Interviewer: The target is a T9SS type A sorting domain-containing protein from Mangrovimonas sp.

Target sequence: MKIKCYYQNQELTVSSQNTITAIHIYDLNGKVFYAIEPKKNNLTISLIDFNMASSVYIVKVQTQQGNFYKKFFVDKRFN

Starting nanobody, numbered sequentially along the chain: EVQLVESGGGVVQPGGSLRLSCVASRIIFSYHSFAWYRQTPGNQRDWLATIQIDGSTQYADSVKGRFTVSRDNAKNTVYLQMNSLRPEDTALYYCRDANYGYWGQGTLVTVSS

Computed backbone of the complex, before any changes:
Amino acid sequence: MKIKCYYQNQELTVSSQNTITAIHIYDLNGKVFYAIEPKKNNLTISLIDFNMASSVYIVKVQTQQGNFYKKFFVDKRFN
Amino acid sequence: EVQLVESGGGVVQPGGSLRLSCVASRIIFSYHSFAWYRQTPGNQRDWLATIQIDGSTQYADSVKGRFTVSRDNAKNTVYLQMNSLRPEDTALYYCRDANYGYWGQGTLVTVSS
Repeated sequence: MKIKCYYQNQELTVSSQNTITAIHIYDLNGKVFYAIEPKKNNLTISLIDFNMASSVYIVKVQTQQGNFYKKFFVDKRFN
Repeated sequence: EVQLVESGGGVVQPGGSLRLSCVASRIIFSYHSFAWYRQTPGNQRDWLATIQIDGSTQYADSVKGRFTVSRDNAKNTVYLQMNSLRPEDTALYYCRDANYGYWGQGTLVTVSS
């Protein structure tokens, strides 16, 4: 199973061979601050409303075939 | 799809207070974060405040200390308490679902003597 995630311009793009049933985003303290329940294989989500600090974040991608975790970096200098 | 309805706008004198409401439907409200924006004619919408899923908040410098965003998950409602209002706060105020980016229709606030 292949999951692709990348972050650019205050957007997180996620693609999966299997239908994505949920996406959760966590900060380094384990706090979830973003959650959606799409029914899509590919989507781009906007995080502009969260005024995110420069840090590493974790995205959990839930599919019917399993859950996947990826790290991504936010750098406010380039947002 | 998300539905957002703002209310509570009106005319108020400088130094006064107003509380705006945004009722959300067709979502599991407790899983969503929300933002307030405002817009004056001819300008882009300006971000004011965000309230996250757990109730934590962020504010633009221009309103910090005067505006308070809150949520009531039992009523599917987000609030914006606006205190110490100034003429420059006159604008159309919008609620936005931060998870999906959907906008309400807005509620007008006019601050004038």

Designer: Every structure and every effect on binding here is a computed prediction, not a measurement.

Interviewer: The first mutant has Y to K at binder position 31, in CDR1. What happens?

Designer: It gives a predicted gain and becomes the current lead. The tyrosine only grazes target A35, and the lysine finds no lasting partner. Binder Q58 adds a hydrogen bond to the target's N51 backbone, so the benefit may be indirect.

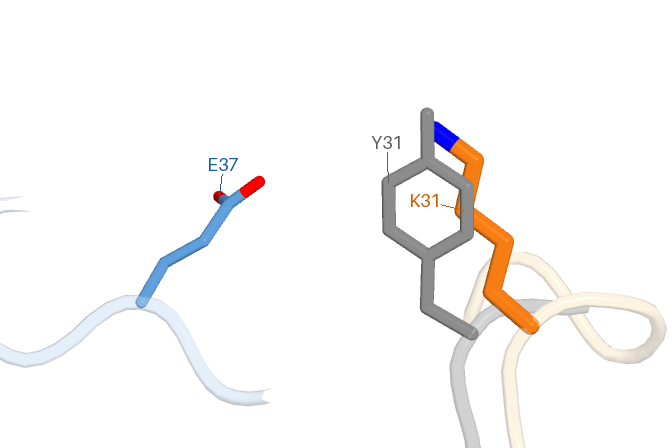
Y to K at position 31 beside target E37, with the old side chain gray, the new one orange and target residues blue. Only one of the repeated predictions is pictured each time, with dashes for its possible hydrogen bonds; the discussion ignores those that don't recur across predictions.

Interviewer: What about Q to W at position 52, in CDR2?

Designer: That is a predicted loss. The glutamine hydrogen bonds to K31 in a target loop, whereas tryptophan lies against target F33 and F50. Aromatic neighbors suit a greasy side chain, but this one may be too bulky to repay the lost bond.

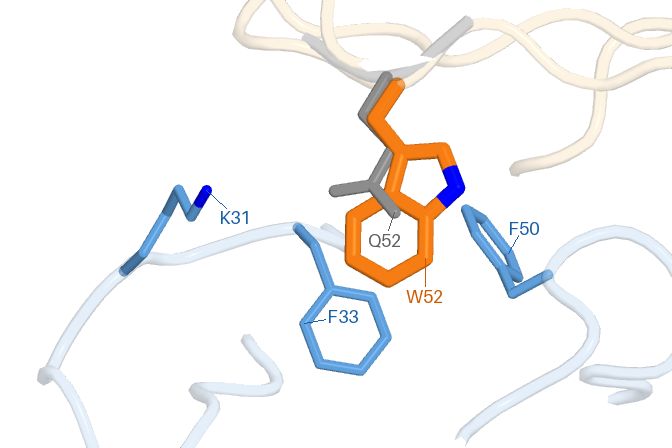
Q to W at position 52, with target K31, F33 and F50.

Interviewer: And D to E at position 54, also in CDR2?

Designer: Predicted binding is essentially unchanged, so the lead stays. Aspartate forms a salt bridge with target K31, while the longer glutamate merely brushes target V32. New packing, of binder T50 on target F50 and binder I53 on target Y34, may compensate.

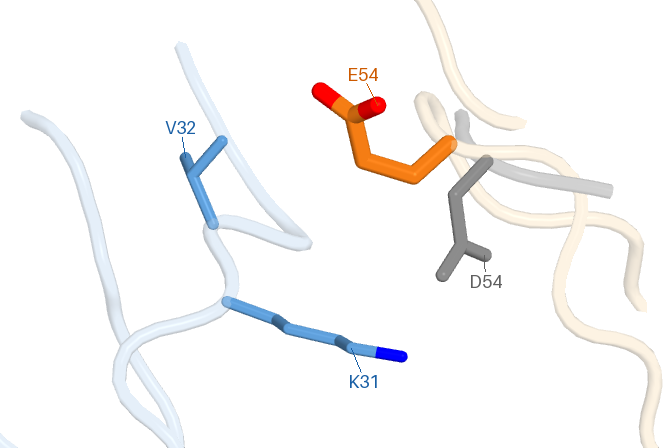
D to E at position 54, with target K31 and V32.

Interviewer: In CDR3, how does A to G at position 98 fare?

Designer: The prediction is a large loss. Alanine's methyl group rests against target D49 and F50, and the mutant has no reliable bound arrangement. Glycine removes that methyl and loosens the backbone, either of which could matter.

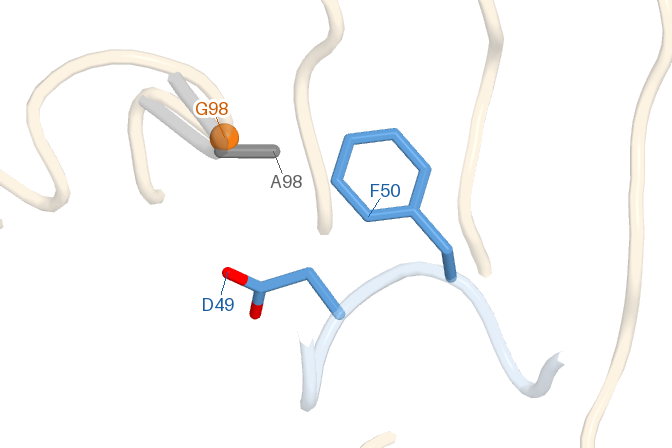
A to G at position 98, overlaid on the earlier pose, with target D49 and F50.

Interviewer: Suppose we combine S to T at position 33, in CDR1, with N to G at position 99, in CDR3.

Designer: Together they bring a large predicted loss. In the lead, binder S33 bonds to the target's F33 backbone and touches its F50. Binder N99 grips a target strand, bonding to Y34 through its own backbone and also to the A35 backbone. The mutant cannot be placed with confidence, and this pair alone cannot apportion blame.

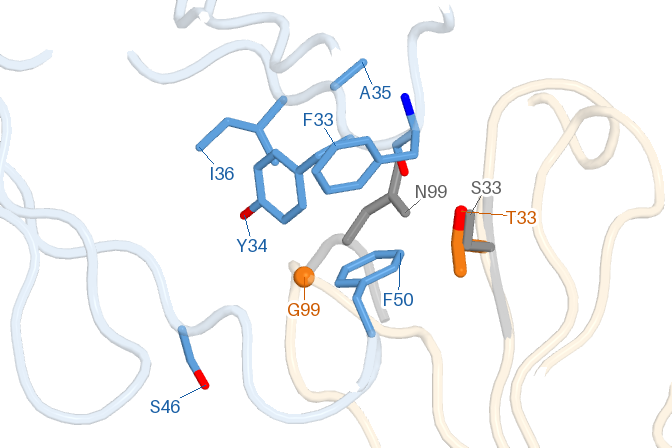
S to T at position 33 and N to G at position 99, overlaid on the earlier pose, with target F33, Y34, A35 and F50.

Interviewer: What does N to Y at position 99 do alone?

Designer: It causes a large predicted loss, with no dependable model of the complex. Asparagine's compact amide suits hydrogen bonding along the strand at target Y34 and A35. An aromatic ring probably cannot reproduce that fit.

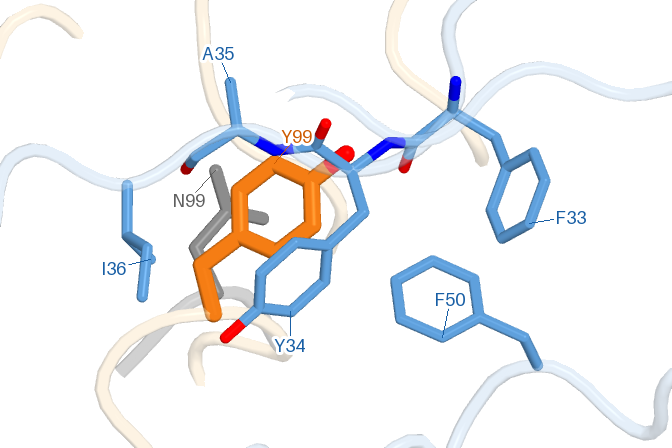
N to Y at position 99, overlaid on the earlier pose, with target Y34, A35 and I36.

Interviewer: How about S to E at position 33 with S to G at position 56, in CDR2?

Designer: A large loss is predicted, and the binding position becomes uncertain. Glutamate puts a long, charged group where a small serine meets target F33 and F50. Glycine removes the hydroxyl that bonds to target K31. Either could be responsible.

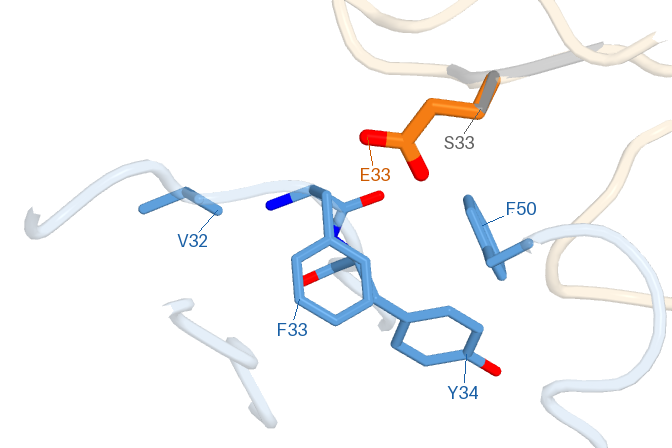
S to E at position 33, overlaid on the earlier pose, with target F33 and F50.

Interviewer: Take S to D at position 56 with N to P at position 99.

Designer: That pair shows a large predicted loss, with no trustworthy docking. Aspartate could in principle pair with target K31, as the serine does. Proline, though, lacks a backbone NH and restricts the loop, which may disrupt bonding to target Y34 and A35. The effects aren't separated.

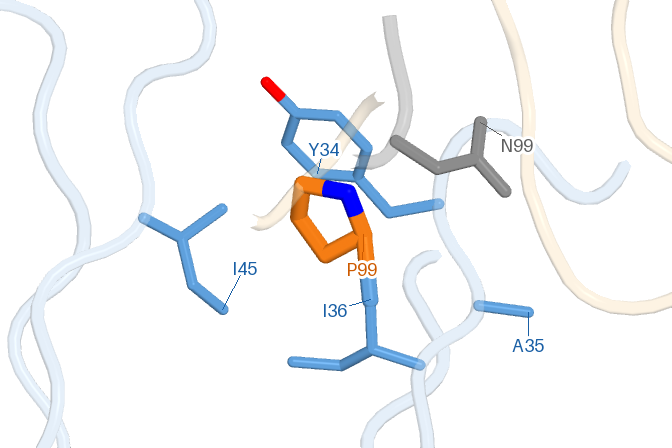
N to P at position 99, with target Y34, A35 and I36.

Interviewer: And S to G at position 33 with D to I at position 54?

Designer: Again the predicted loss is large. Glycine drops the serine side chain beside target F33 and F50, and isoleucine cannot form a salt bridge with target K31. With no convincing complex to inspect, I can't say which matters more.

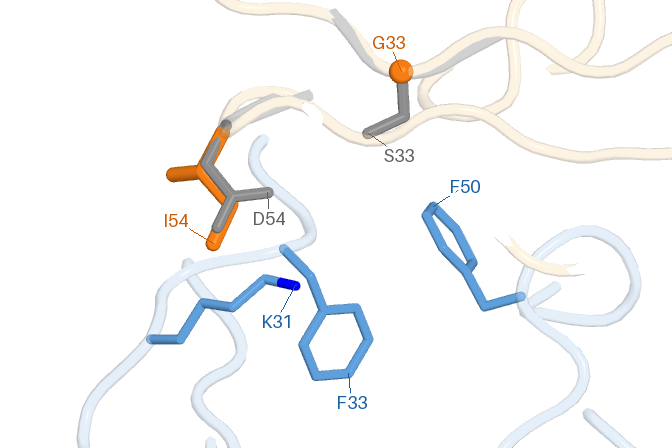
S to G at position 33 and D to I at position 54, overlaid on the earlier pose, with target K31, F33 and F50.

Interviewer: What comes of D to T at position 54 and A to L at position 98?

Designer: They produce a large predicted loss and no settled placement. Threonine gives up the charge facing target K31, and leucine may crowd target D49 and F50. Since glycine also fares poorly at 98, alanine may be about the size that fits, though leucine isn't tested alone.

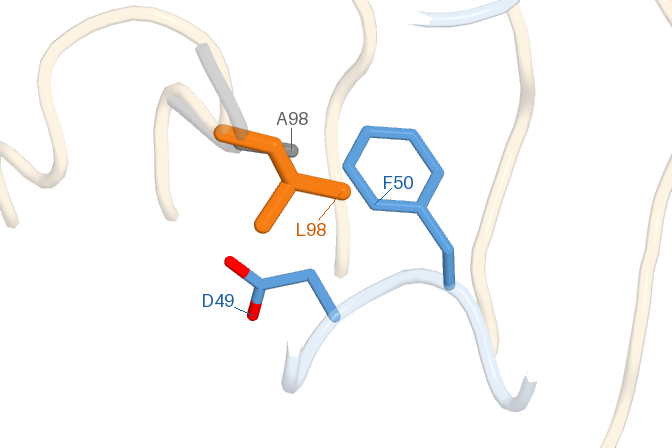
D to T at position 54 and A to L at position 98, overlaid on the earlier pose, with target D49 and F50.

Interviewer: What if Q to N at position 52 accompanies D to G at position 54?

Designer: The result is a predicted loss. Both old residues engage target K31; now asparagine leans on target F33 and glycine hardly reaches target V32. Binder S56 loses its bond to the lysine too. Releasing all three links plausibly outweighs new packing of binder I53 on target Y34.

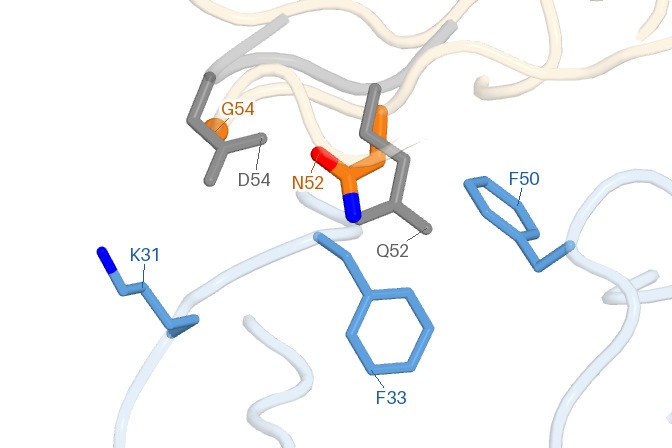
Q to N at position 52 and D to G at position 54, with target K31, F33 and F50.

Interviewer: Now consider N to G at position 99 by itself.

Designer: Alone it is a predicted loss. Glycine's backbone bonds to target S46 and D49 instead of Y34 and A35, and the interface shifts. Binder K31 gains a salt bridge to target E37, among other new contacts, but binder S33, A35 and Q52 each lose one. The drop is milder than with threonine at 33, suggesting that replacement adds its own harm.

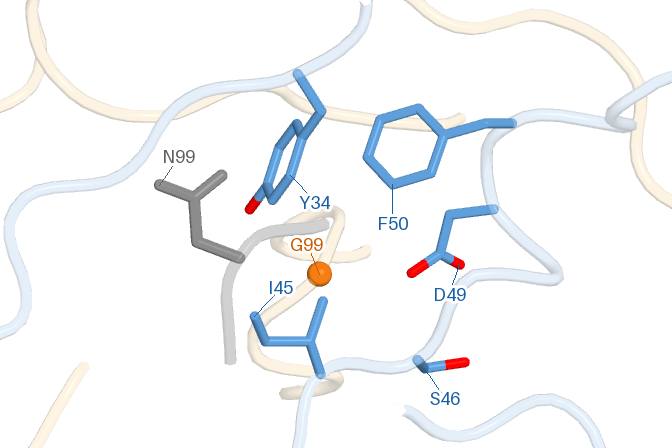
N to G at position 99, the old binder overlaid on the new pose, with target Y34, S46 and D49.

Interviewer: How do Q to L at position 52 and I to W at position 53 perform, both in CDR2?

Designer: They deliver a predicted gain, and this mutant becomes the current lead. Leucine trades the bond to target K31 for packing on target F50, which binder T50 now touches too. Position 53 goes from resting on target F33 to bonding with the target's V32 backbone, something tryptophan's ring NH allows. These contacts apparently outweigh the bonds binder S33 and Q58 lose to the target's F33 and F50 backbones. Neither replacement can take sole credit.

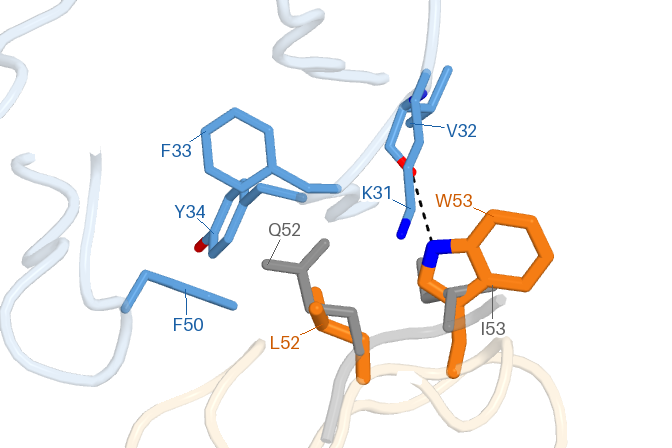
Q to L at position 52 and I to W at position 53, with target K31, V32, F33 and F50.

Interviewer: From that lead, what about Q to L at position 58, in CDR2, with Y to H at position 100, in CDR3?

Designer: This is a large predicted loss. Leucine reaches target F33 and F50 but gives up glutamine's bond to the target's N51 backbone. Tyrosine lies on target I36 and bonds to the E37 backbone, whereas histidine holds neither. Binder W53 and D54 also lose their polar links, so the damage looks widespread.

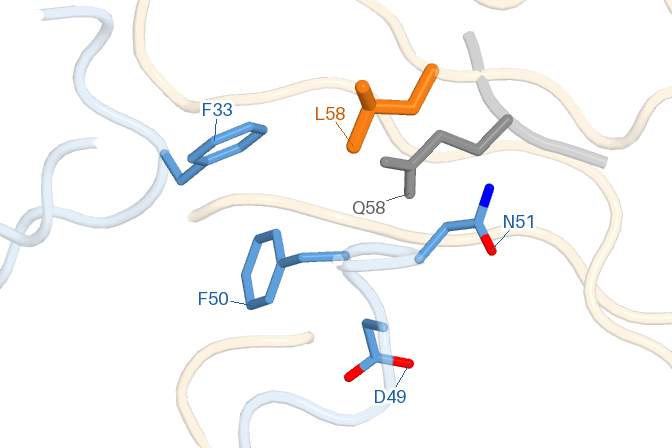
Q to L at position 58, with target F33, F50 and N51.

Interviewer: And L to I at position 52 with D to E at position 54?

Designer: They come out as a predicted loss. Isoleucine touches target F33 as well as F50, and glutamate keeps the salt bridge to target K31. The contacts don't explain the drop.

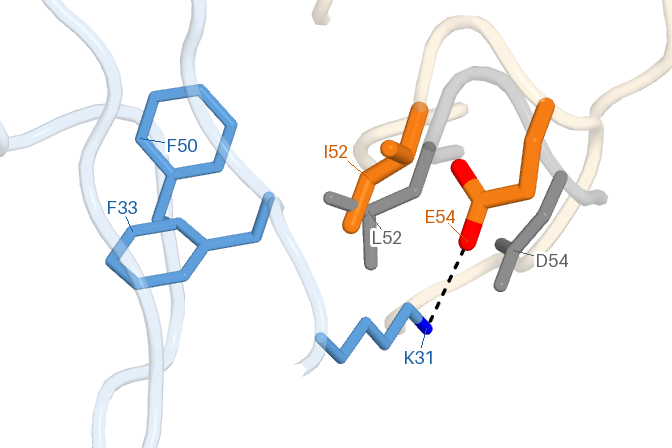
L to I at position 52 and D to E at position 54, with target K31, F33 and F50.

Interviewer: What is the effect of Y to V at position 100?

Designer: That single replacement brings a large predicted loss. Valine keeps no stable hold on the target. It is probably too short to cover target I36, and it has no hydroxyl to offer the target's E37 backbone.

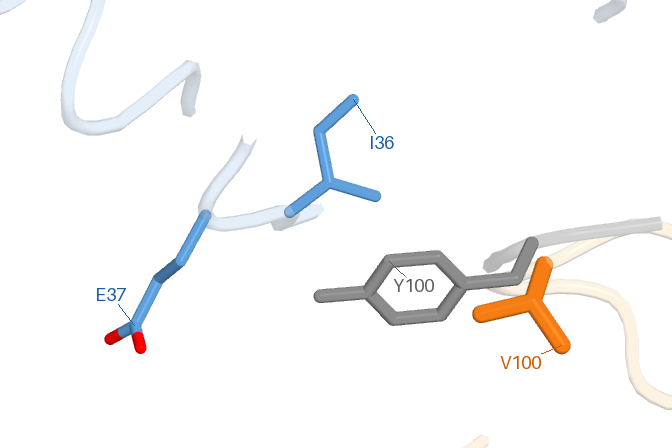
Y to V at position 100, with target I36 and E37.

Interviewer: Consider S to K at position 33 with R to K at position 96, in CDR3.

Designer: The predicted loss is large, and no credible complex emerges. Lysine at 33 may be too long beside target F50. At 96 it keeps the charge but lacks the flat, forked group with which arginine bridges to target D49. Both could contribute.

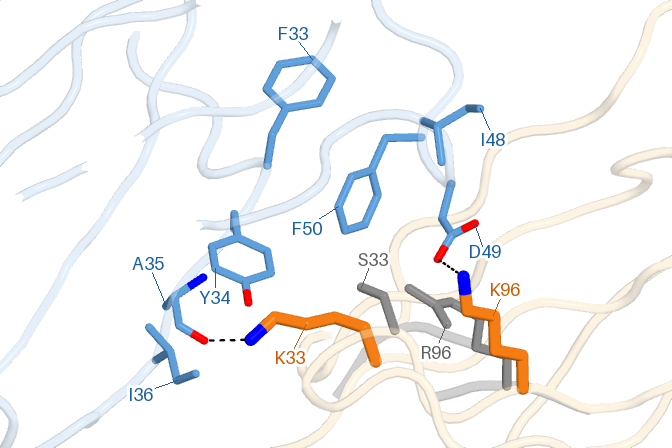
S to K at position 33 and R to K at position 96, with target F33, D49 and F50.

Interviewer: What about T to V at position 50, in CDR2, with Y to F at position 100?

Designer: Here too a large loss is predicted. Each replacement removes a hydroxyl. Valine still sits against target D49 and F50, and phenylalanine against target I36, but the bonds to the target's D49 and E37 backbones vanish. Binder K31 pairs with target E37 and binder W53 adds packing, without rescuing it. At least one hydroxyl seems important.

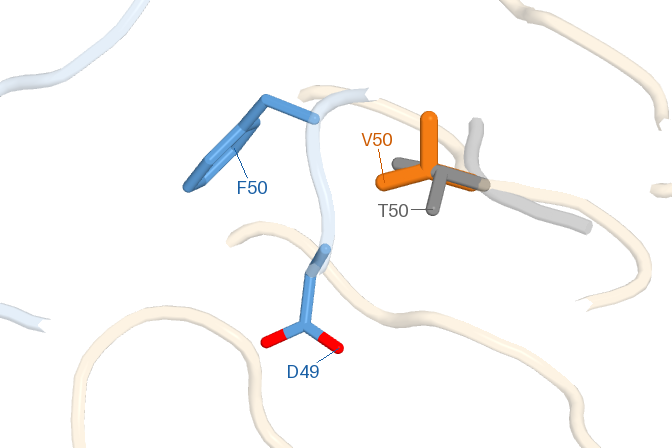
T to V at position 50, with target D49 and F50.

Interviewer: Which design is best overall?

Designer: The current lead, carrying Y to K at position 31, Q to L at position 52 and I to W at position 53. It shows a large predicted gain over the start, though its modelled interface is only moderately certain.

Final sequence: EVQLVESGGGVVQPGGSLRLSCVASRIIFSKHSFAWYRQTPGNQRDWLATILWDGSTQYADSVKGRFTVSRDNAKNTVYLQMNSLRPEDTALYYCRDANYGYWGQGTLVTVSS

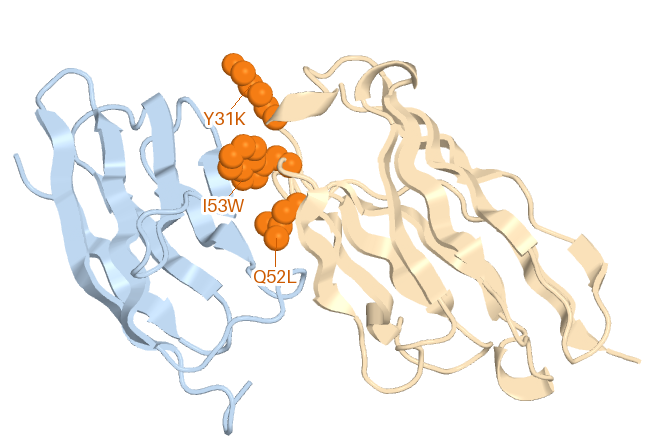
The whole final complex, with the target pale blue, the binder pale orange and side chains that differ from the start as orange spheres.

Interviewer: So what does this target want from a binder?

Designer: The predictions favor a close fit around its D49 and F50 loop. Target D49 takes a salt bridge from binder R96 and hydrogen bonds from framework Y37 and from T50. Target F50 suits small neighbors, binder S33 and A98, plus leucine at 52 alongside tryptophan at 53.

Along the target's Y34 to E37 stretch, they favor asparagine at 99 and tyrosine at 100. Binder D54 and S56 offer polar partners to target K31, though that salt bridge can be traded for other contacts, and binder Q58 holds target N51.

Avoid changing the size of 33 or 98, replacing 99 or 100, or abandoning target K31 altogether. Above all, don't assume extra greasy contact will repay lost hydrogen bonds to the target's backbone.